The target is Carrier domain-containing protein.

Target sequence: MTTSTDLSHDRIKAVVVAALADVLDEPLADTGDDIRLFDDLNLDSTSVLGLLMNLEDSLRMEVDPDSLEQDHLATIGSLTEFVAATLRNG

Starting nanobody, numbered sequentially along the chain: EVQLVESGGGLVQPGGSLRLSCAASGFTFSKSSMSWVRQAPGKGLEWVADIIKGGNPTYYVDSVKGRFTISRDNAKKSLYLQMNSLRAEDTAVYYCARGVVLVSDLEDFDHRGQGTLVTVSS

The two are predicted to dock like this:
């Protein structure tokens, strides 16, 4: 069993991946931090609200939609970091 | 109203096993990640394990890897912790918690039950 020295990143990323799989209605084939949400995973821009609602439920957090920027939605890694920052500030 | 009720604790000898349960209500259990945390006598809270919604993946603190298994049953709205090869250092009150409990936020989590005491002693 392999562990990362940054368990909070890996654990939050797992929640992000689960939310993406749920919104996309399919398991994800590749979950690297550089995987692009729109270009690689074909996330539909209309599904972003559903993604946020999914994350809020999973992590007991509140996301201000006005604080979400396009850069946060670029990749699995950038979304993971946005969520991590939201949890630290919340 | 969110409710989490832990059970299954007790006195066990080193090397023994216990299975903890957590009954959940007041939220959509199947859509939530869940965690176990523990508090040893006179110590702070320690995160033990997470299970992400959908039942996989799971994560464990290093001290319990290979000995503890977190699992869930969405139909029964229940979370479990199978604890094997128990050691004196595992003595603690064990709490289940809604969501992922980050190491940096252990002292601030708000949604846990009353806990169940596990005592590992000969």
């Amino acid at each position: 069993m392999t562990t990362s020295t940054d368990l909070s990143h890996d654990r939050i990323k797992a929640v992000v991946v689960a939310a993406l799989a749920d919104v996309l209605d399919e398991p994800l084939a590749d979950t690297g931090d550089d995987i692009r949400l729109f270009d690689d995973l074909n996330l539909d821009s209309t599904s972003v609200l559903g993604l946020l609602m999914n994350l809020e439920d999973s992590l007991r957090m509140e996301v201000d939609p006005d604080s979400l920027e396009q850069d946060h939605l670029a990749t699995i890694g950038s979304l993971t970091e946005f969520v991590a920052a939201t949890l630290r500030n919340g | 109203e969110v409710q989490l009720v832990e059970s299954g604790g007790g006195l066990v000898q080193p090397g023994g096993s216990l299975r903890l349960s957590c009954a959940a209500s007041g939220f959509t259990f199947s859509k939530s990640s869940m965690s176990w945390v523990r508090q040893a006598p006179g110590k702070g809270l320690e995160w033990v394990a997470d299970i992400i919604k959908g039942g996989n993946p799971t994560y464990y603190v290093d001290s319990v890897k290979g000995r503890f298994t977190i699992s869930r049953d969405n139909a029964k709205k229940s979370l479990y912790l199978q604890m094997n090869s128990l050691r004196a250092e595992d003595t603690a009150v064990y709490y289940c918690a809604r969501g992922v409990v980050l190491v940096s936020d252990l002292e601030d989590f708000d949604h846990r039950g009353q806990g169940t005491l596990v005592t590992v002693s000969s």

All structures here are predicted, and the binding outcomes are computed from their interfaces, not measured.

## Trial 1: Asp50Pro

With Asp50Pro in CDR2, the nanobody is predicted to bind far worse than the starting design, which remains the template (the running best). Asp50 forms a salt bridge with target Arg11, whereas the proline variant cannot be placed reliably. Losing the negative charge is a likely cause, though proline may also distort the backbone.

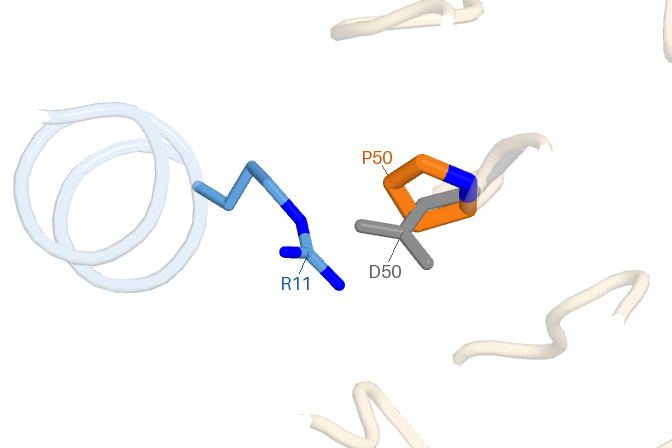
Asp50Pro laid onto the earlier pose near target Arg11, with the old side chain gray, the new one orange and the target blue. Dashes in these pictures mark polar contacts in a single prediction; only those that persist from model to model count as bonds in the text.

## Trial 2: Ser32Arg + Gly99Arg

Ser32Arg + Gly99Arg scores far below the template. Ser32 in CDR1 grazes target Asp57, and Gly99 in CDR3 grazes target Ser58 and Arg60. With both arginines, no dependable binding mode emerges. Crowding or repulsion from target Arg60 could be responsible, but neither change is tested alone.

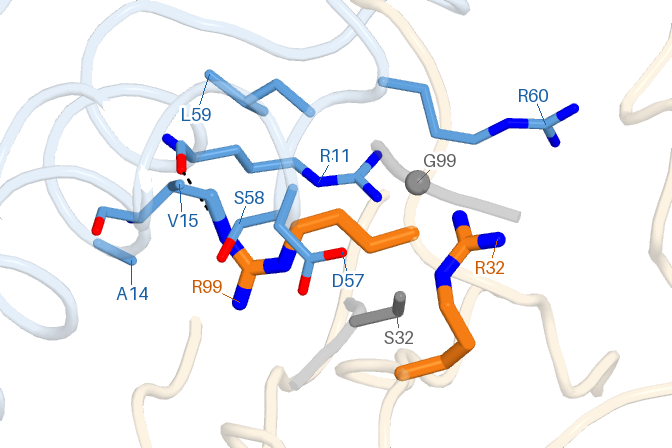
Ser32Arg + Gly99Arg, with target residues including Asp57, Ser58 and Arg60.

## Trial 3: Leu102Val

The modelled interface improves greatly with Leu102Val in CDR3, and this variant becomes the template. Leucine rests against target Ser8, Ile12 and Leu87. Valine keeps the hydrophobic partners, Ile12 and Leu87, while binder Arg98 loses its backbone hydrogen bond to target Arg60. Those losses do not explain the gain; perhaps the shorter, branched side chain seats the loop more comfortably against the helices.

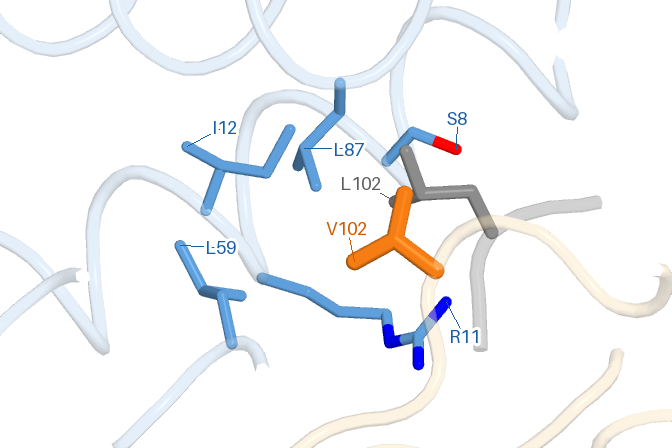
Leu102Val beside target Ser8, Ile12 and Leu87.

## Trial 4: Val100Tyr

Val100Tyr is predicted to bind far worse and is dropped. Val100 in CDR3 lies against target Val15 and Leu59 and makes a backbone-to-backbone hydrogen bond with target Ser58. The tyrosine variant has no convincing placement. Its ring is probably too large for this hydrophobic patch and may push the paired backbones apart.

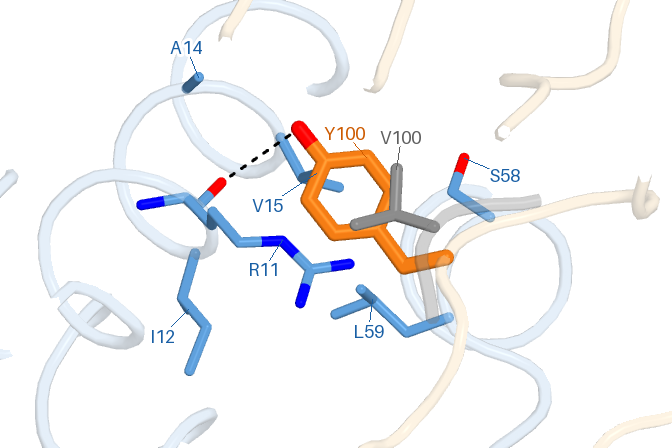
Val100Tyr among target Val15, Ser58 and Leu59.

## Trial 5: Asp108Glu

Asp108Glu in CDR3 scores far below the template. Neither aspartate nor glutamate holds a persistent contact with the target here, yet the nanobody docks differently. The contacts do not explain this result, although an effect on loop shape is possible.

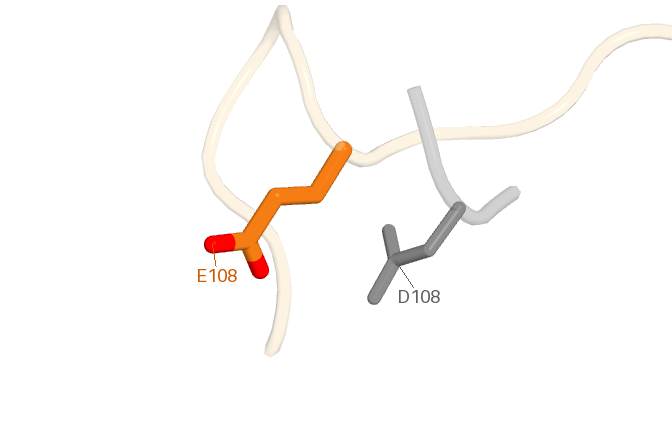
Asp108Glu, with the old binder laid onto the new pose and no target residue close enough to draw.

## Trial 6: Lys53Arg

With Lys53Arg in CDR2, the modelled interface deteriorates sharply, so lysine stays. Both side chains touch target Ala18, form a salt bridge with target Asp22 and hydrogen-bond to target Asn54. The pose shifts, however, which suggests that accommodating the broader guanidinium group costs some fit elsewhere.

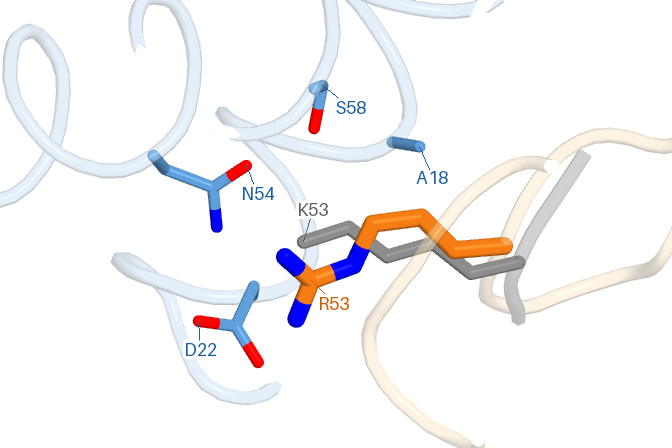
Lys53Arg with target Ala18, Asp22 and Asn54.

## Trial 7: Phe109Ala + Asp110Ile

Phe109Ala + Asp110Ile in CDR3 scores about level with the template and is not carried forward. Phe109 has no stable target contact at this stage, and alanine only brushes target Arg60. Isoleucine removes the salt bridge from Asp110 to that arginine. Either the bridge contributes little, as is common for exposed ion pairs, or the changes offset each other.

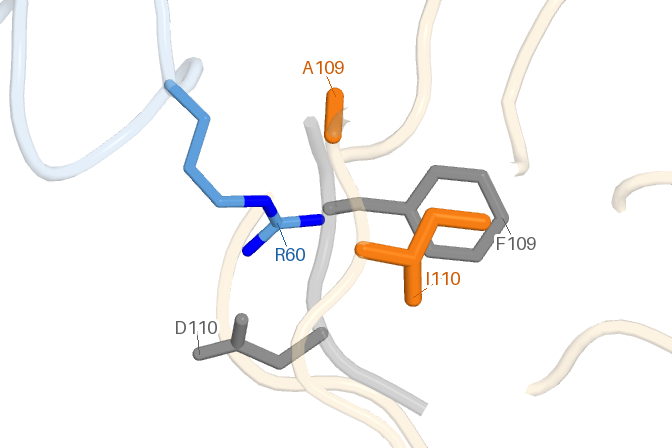
Phe109Ala + Asp110Ile near target Arg60.

## Trial 8: Arg98Tyr + Val103Tyr

Arg98Tyr + Val103Tyr is predicted to bind better, and both CDR3 changes enter the template. Arg98 forms a salt bridge with target Asp57 but sits near the like charge of target Arg60. Tyr98 leans on Asp57 and hydrogen-bonds to it without that repulsion. Val103 only skims target Leu87, while the larger Tyr103 reaches target Ser8 and Arg88. Either change could supply the gain.

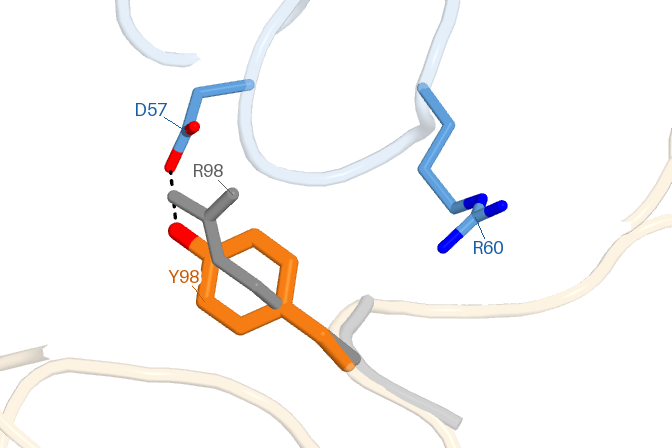
Arg98Tyr beside target Asp57 and Arg60.

## Trial 9: Tyr103Ile + Phe109His

The modelled interface deteriorates with Tyr103Ile + Phe109His, and neither is kept. Isoleucine gives up the tyrosine's contacts with target Ser8 and Arg88, and histidine loses the phenylalanine's faint touch on target Arg60. Shorter reach at position 103 is a plausible cause, but the effects are not separated.

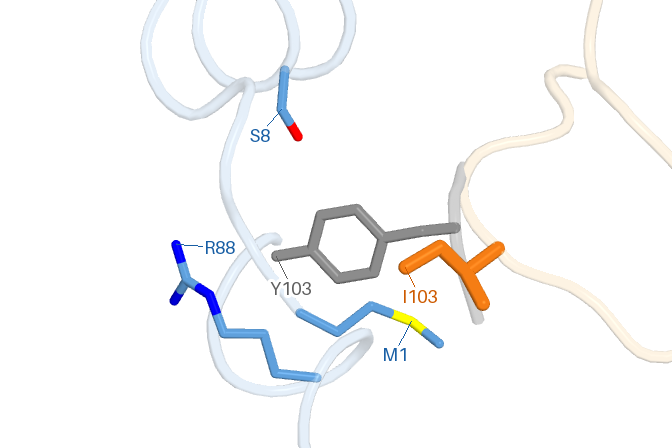
Tyr103Ile near target Ser8 and Arg88.

## Trial 10: Gly99Thr

Gly99Thr scores far below the template. Glycine makes only glancing contact with target Ser58, yet the threonine variant finds no reliable pose. A residue can matter for its smallness: this spot may lack room for a side chain, or need backbone angles that favor glycine.

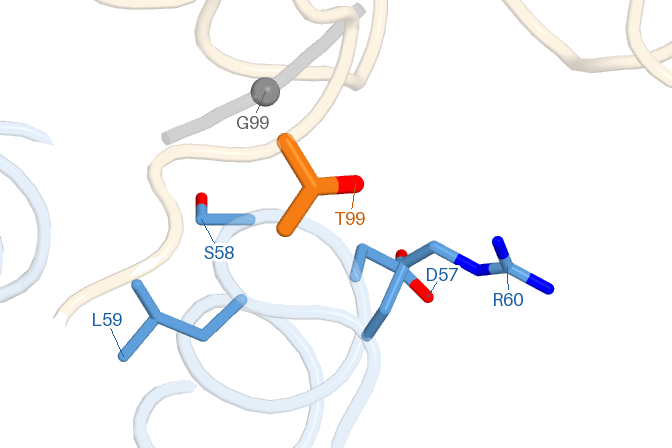
Gly99Thr alongside target Asp57, Ser58, Leu59 and Arg60.

## Trial 11: Val101Pro

Val101Pro in CDR3 improves the modelled interface and joins the template. The backbone hydrogen bond to target Arg11 survives the change. Next door, binder Val102 gains contact with target Ser8 and Arg11 while leaving target Leu87. Proline restricts backbone rotation, so it may hold the loop in a shape that suits this helix.

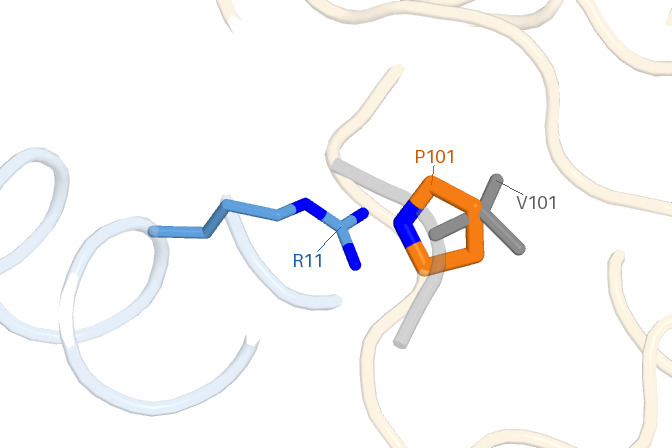
Val101Pro next to target Arg11.

## Trial 12: Tyr59Ile + Phe109His

The Tyr59Ile + Phe109His variant is predicted to bind far worse than the template. Tyr59 in CDR2 spans target Leu7, Asp10, Arg11 and Ala14, of which isoleucine retains only Arg11. His109 loses the phenylalanine's contact with target Arg60, and binder Ile52 and Val102 also shed contacts. New interactions from binder Asp108 and His111 to Arg60 do not compensate. Losing the broad tyrosine ring probably matters, though His109 may share the blame.

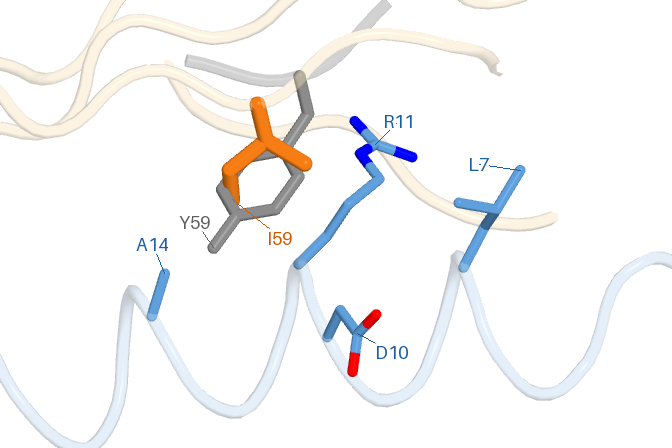
Tyr59Ile facing target Leu7, Asp10, Arg11 and Ala14.

## Trial 13: Gly99Lys

Gly99Lys scores far below the template, so glycine remains. It lightly touches target Ser58 and Arg60, while lysine leaves the docking uncertain. Since neutral threonine also fares badly, size or backbone geometry is a likelier shared explanation than charge.

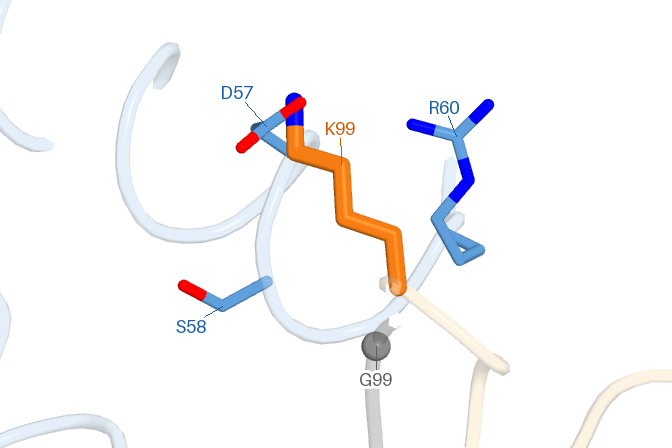
Gly99Lys laid onto the earlier pose, near target Asp57, Ser58 and Arg60.

## Trial 14: Tyr103Arg

With Tyr103Arg, the nanobody is predicted to bind worse than the template. Tyr103 now nestles against target Ser8, Ile12, Leu87 and Arg88, and arginine keeps only Leu87. Binder Val102 trades target Ser8 for Leu87, and binder Asp110 and His111 gain interactions with target Arg60, without making up the difference. An aromatic ring seems to suit this partly hydrophobic surface better than a flexible cation.

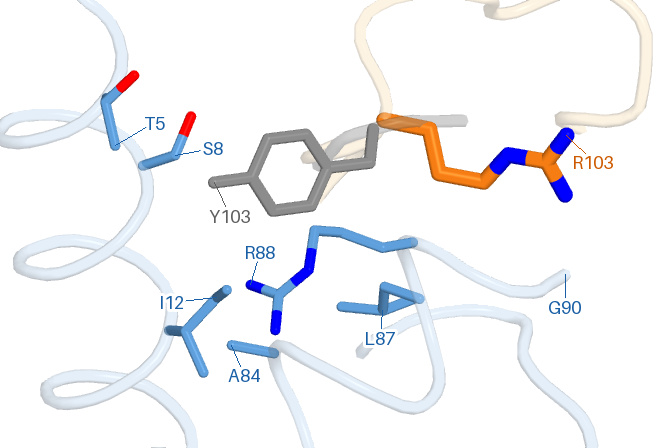
Tyr103Arg among target Ser8, Ile12, Leu87 and Arg88.

## Trial 15: Tyr59Gln + Tyr103Trp

Tyr59Gln + Tyr103Trp scores far below the template. The original tyrosines cover the target around Leu7 and Ala14, and around Ile12 and Leu87, respectively; without them, no trustworthy pose appears. Glutamine may offer too little flat surface, or tryptophan too much bulk, and this trial cannot distinguish the two.

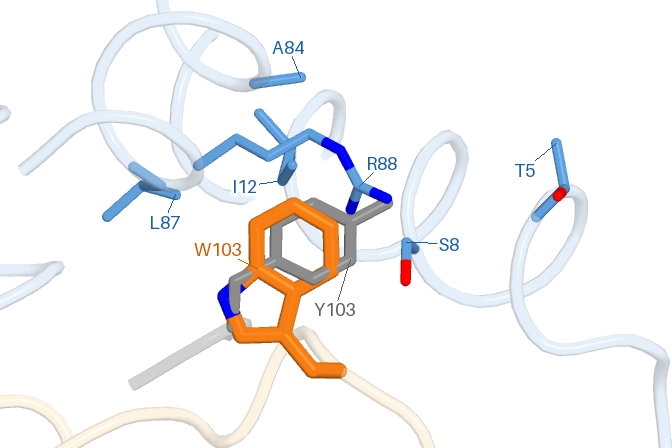
Tyr103Trp with target Ser8, Ile12, Leu87 and Arg88.

## Trial 16: Ile52Leu

The modelled interface deteriorates greatly with Ile52Leu in CDR2, and isoleucine is retained. Both isomers contact target Ala14 and Val15, and binder Tyr59 even gains a hydrogen bond to the backbone of target Asp10. The contacts leave the drop unexplained, though isoleucine's branching near the backbone may fit more snugly.

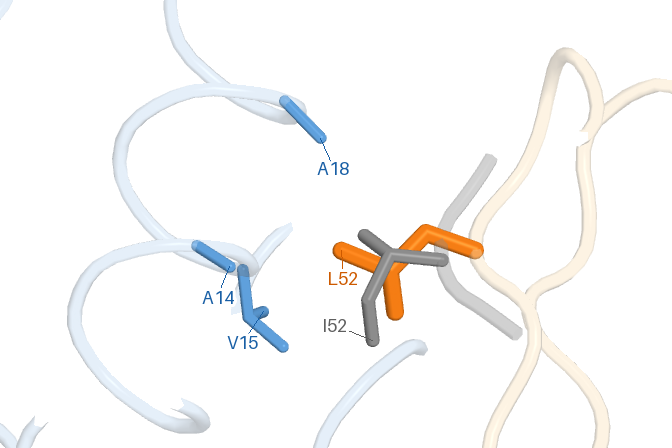
Ile52Leu opposite target Ala14, Val15 and Ala18.

## Trial 17: Asp50Gln

Asp50Gln is predicted to bind far worse and is discarded. Neutral glutamine cannot reproduce the aspartate's salt bridge to target Arg11, and the complex has no well-defined arrangement. Together with the proline result, this points to a need for a short, negatively charged side chain.

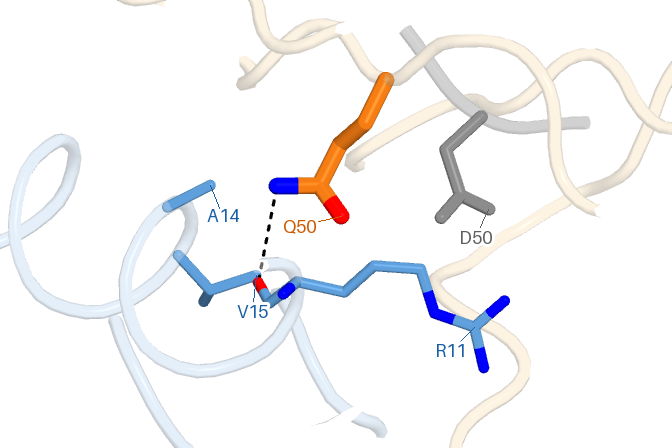
Asp50Gln near target Arg11, Ala14 and Val15.

## Trial 18: Tyr98Arg + Phe109Arg

Predicted binding is essentially unchanged by Tyr98Arg + Phe109Arg, so the template stands. Tyr98 hydrogen-bonds to target Asp57 and rests against both it and target Arg60. Arg98 substitutes a salt bridge to Asp57 and a backbone hydrogen bond to Arg60. Meanwhile, binder position 109 loses its contact with Arg60, and binder His111 its hydrogen bond to it. These exchanges may roughly balance, so tyrosine does not look essential at 98.

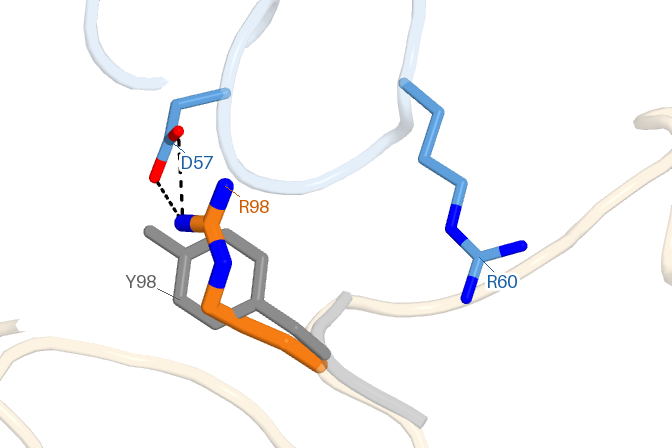
Tyr98Arg beside target Asp57 and Arg60.

## Trial 19: Pro101Gln

Pro101Gln scores below the template. The backbone hydrogen bond to target Arg11 persists, while binder His111 replaces Phe109 in leaning on target Arg60. Valine, proline and glutamine all make that bond, so proline's advantage more likely comes from shaping the loop.

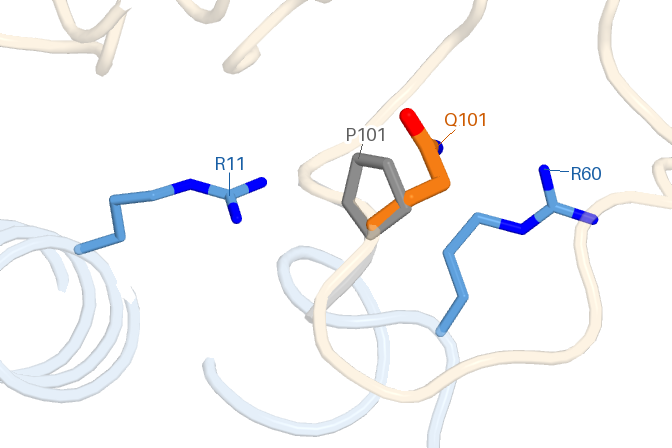
Pro101Gln with target Arg11 and Arg60.

## The resulting design and what the target wants

The best design of the series carries Arg98Tyr + Val101Pro + Leu102Val + Val103Tyr. It has a confidently modelled interface and is predicted to bind far better than the start.

Final sequence: EVQLVESGGGLVQPGGSLRLSCAASGFTFSKSSMSWVRQAPGKGLEWVADIIKGGNPTYYVDSVKGRFTISRDNAKKSLYLQMNSLRAEDTAVYYCAYGVPVYSDLEDFDHRGQGTLVTVSS

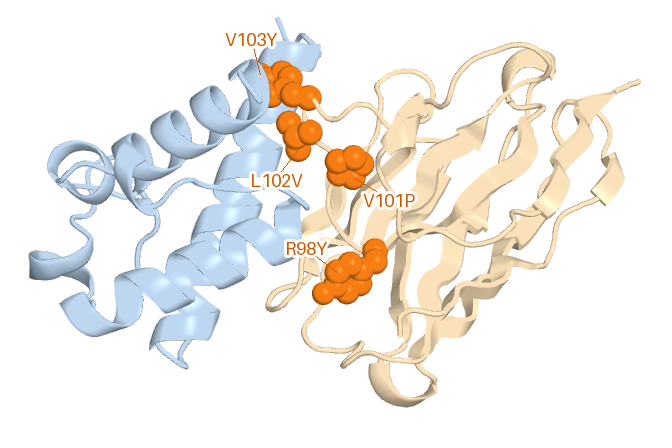
The whole final complex, with the target pale blue, the binder pale orange and the side chains that differ from the start as orange spheres.

The predictions favor a binder organized around target Arg11. Binder Asp50 supplies the opposite charge, Trp47 and Tyr59 provide aromatic surface, and position 101 adds a backbone hydrogen bond. Further along that helix, they favor binder Ile52 against target Ala14 and Val15, and binder Lys53 paired with target Asp22.

In CDR3, the preferred pattern is glycine at 99, compact valines at 100 and 102, proline at 101, and tyrosine at 103 reaching target Ser8, Ile12, Leu87 and Arg88. Binder positions 98, 109 and 110, near target Arg60, appear more tolerant, though they are only changed in pairs.

The predictions argue against removing the charge at 50, adding bulk at 99 or 100, or giving up the tyrosines at 59 and 103. Even conservative changes at 52, 53 and 108 score far lower, so similar chemistry is no assurance of a similar predicted fit.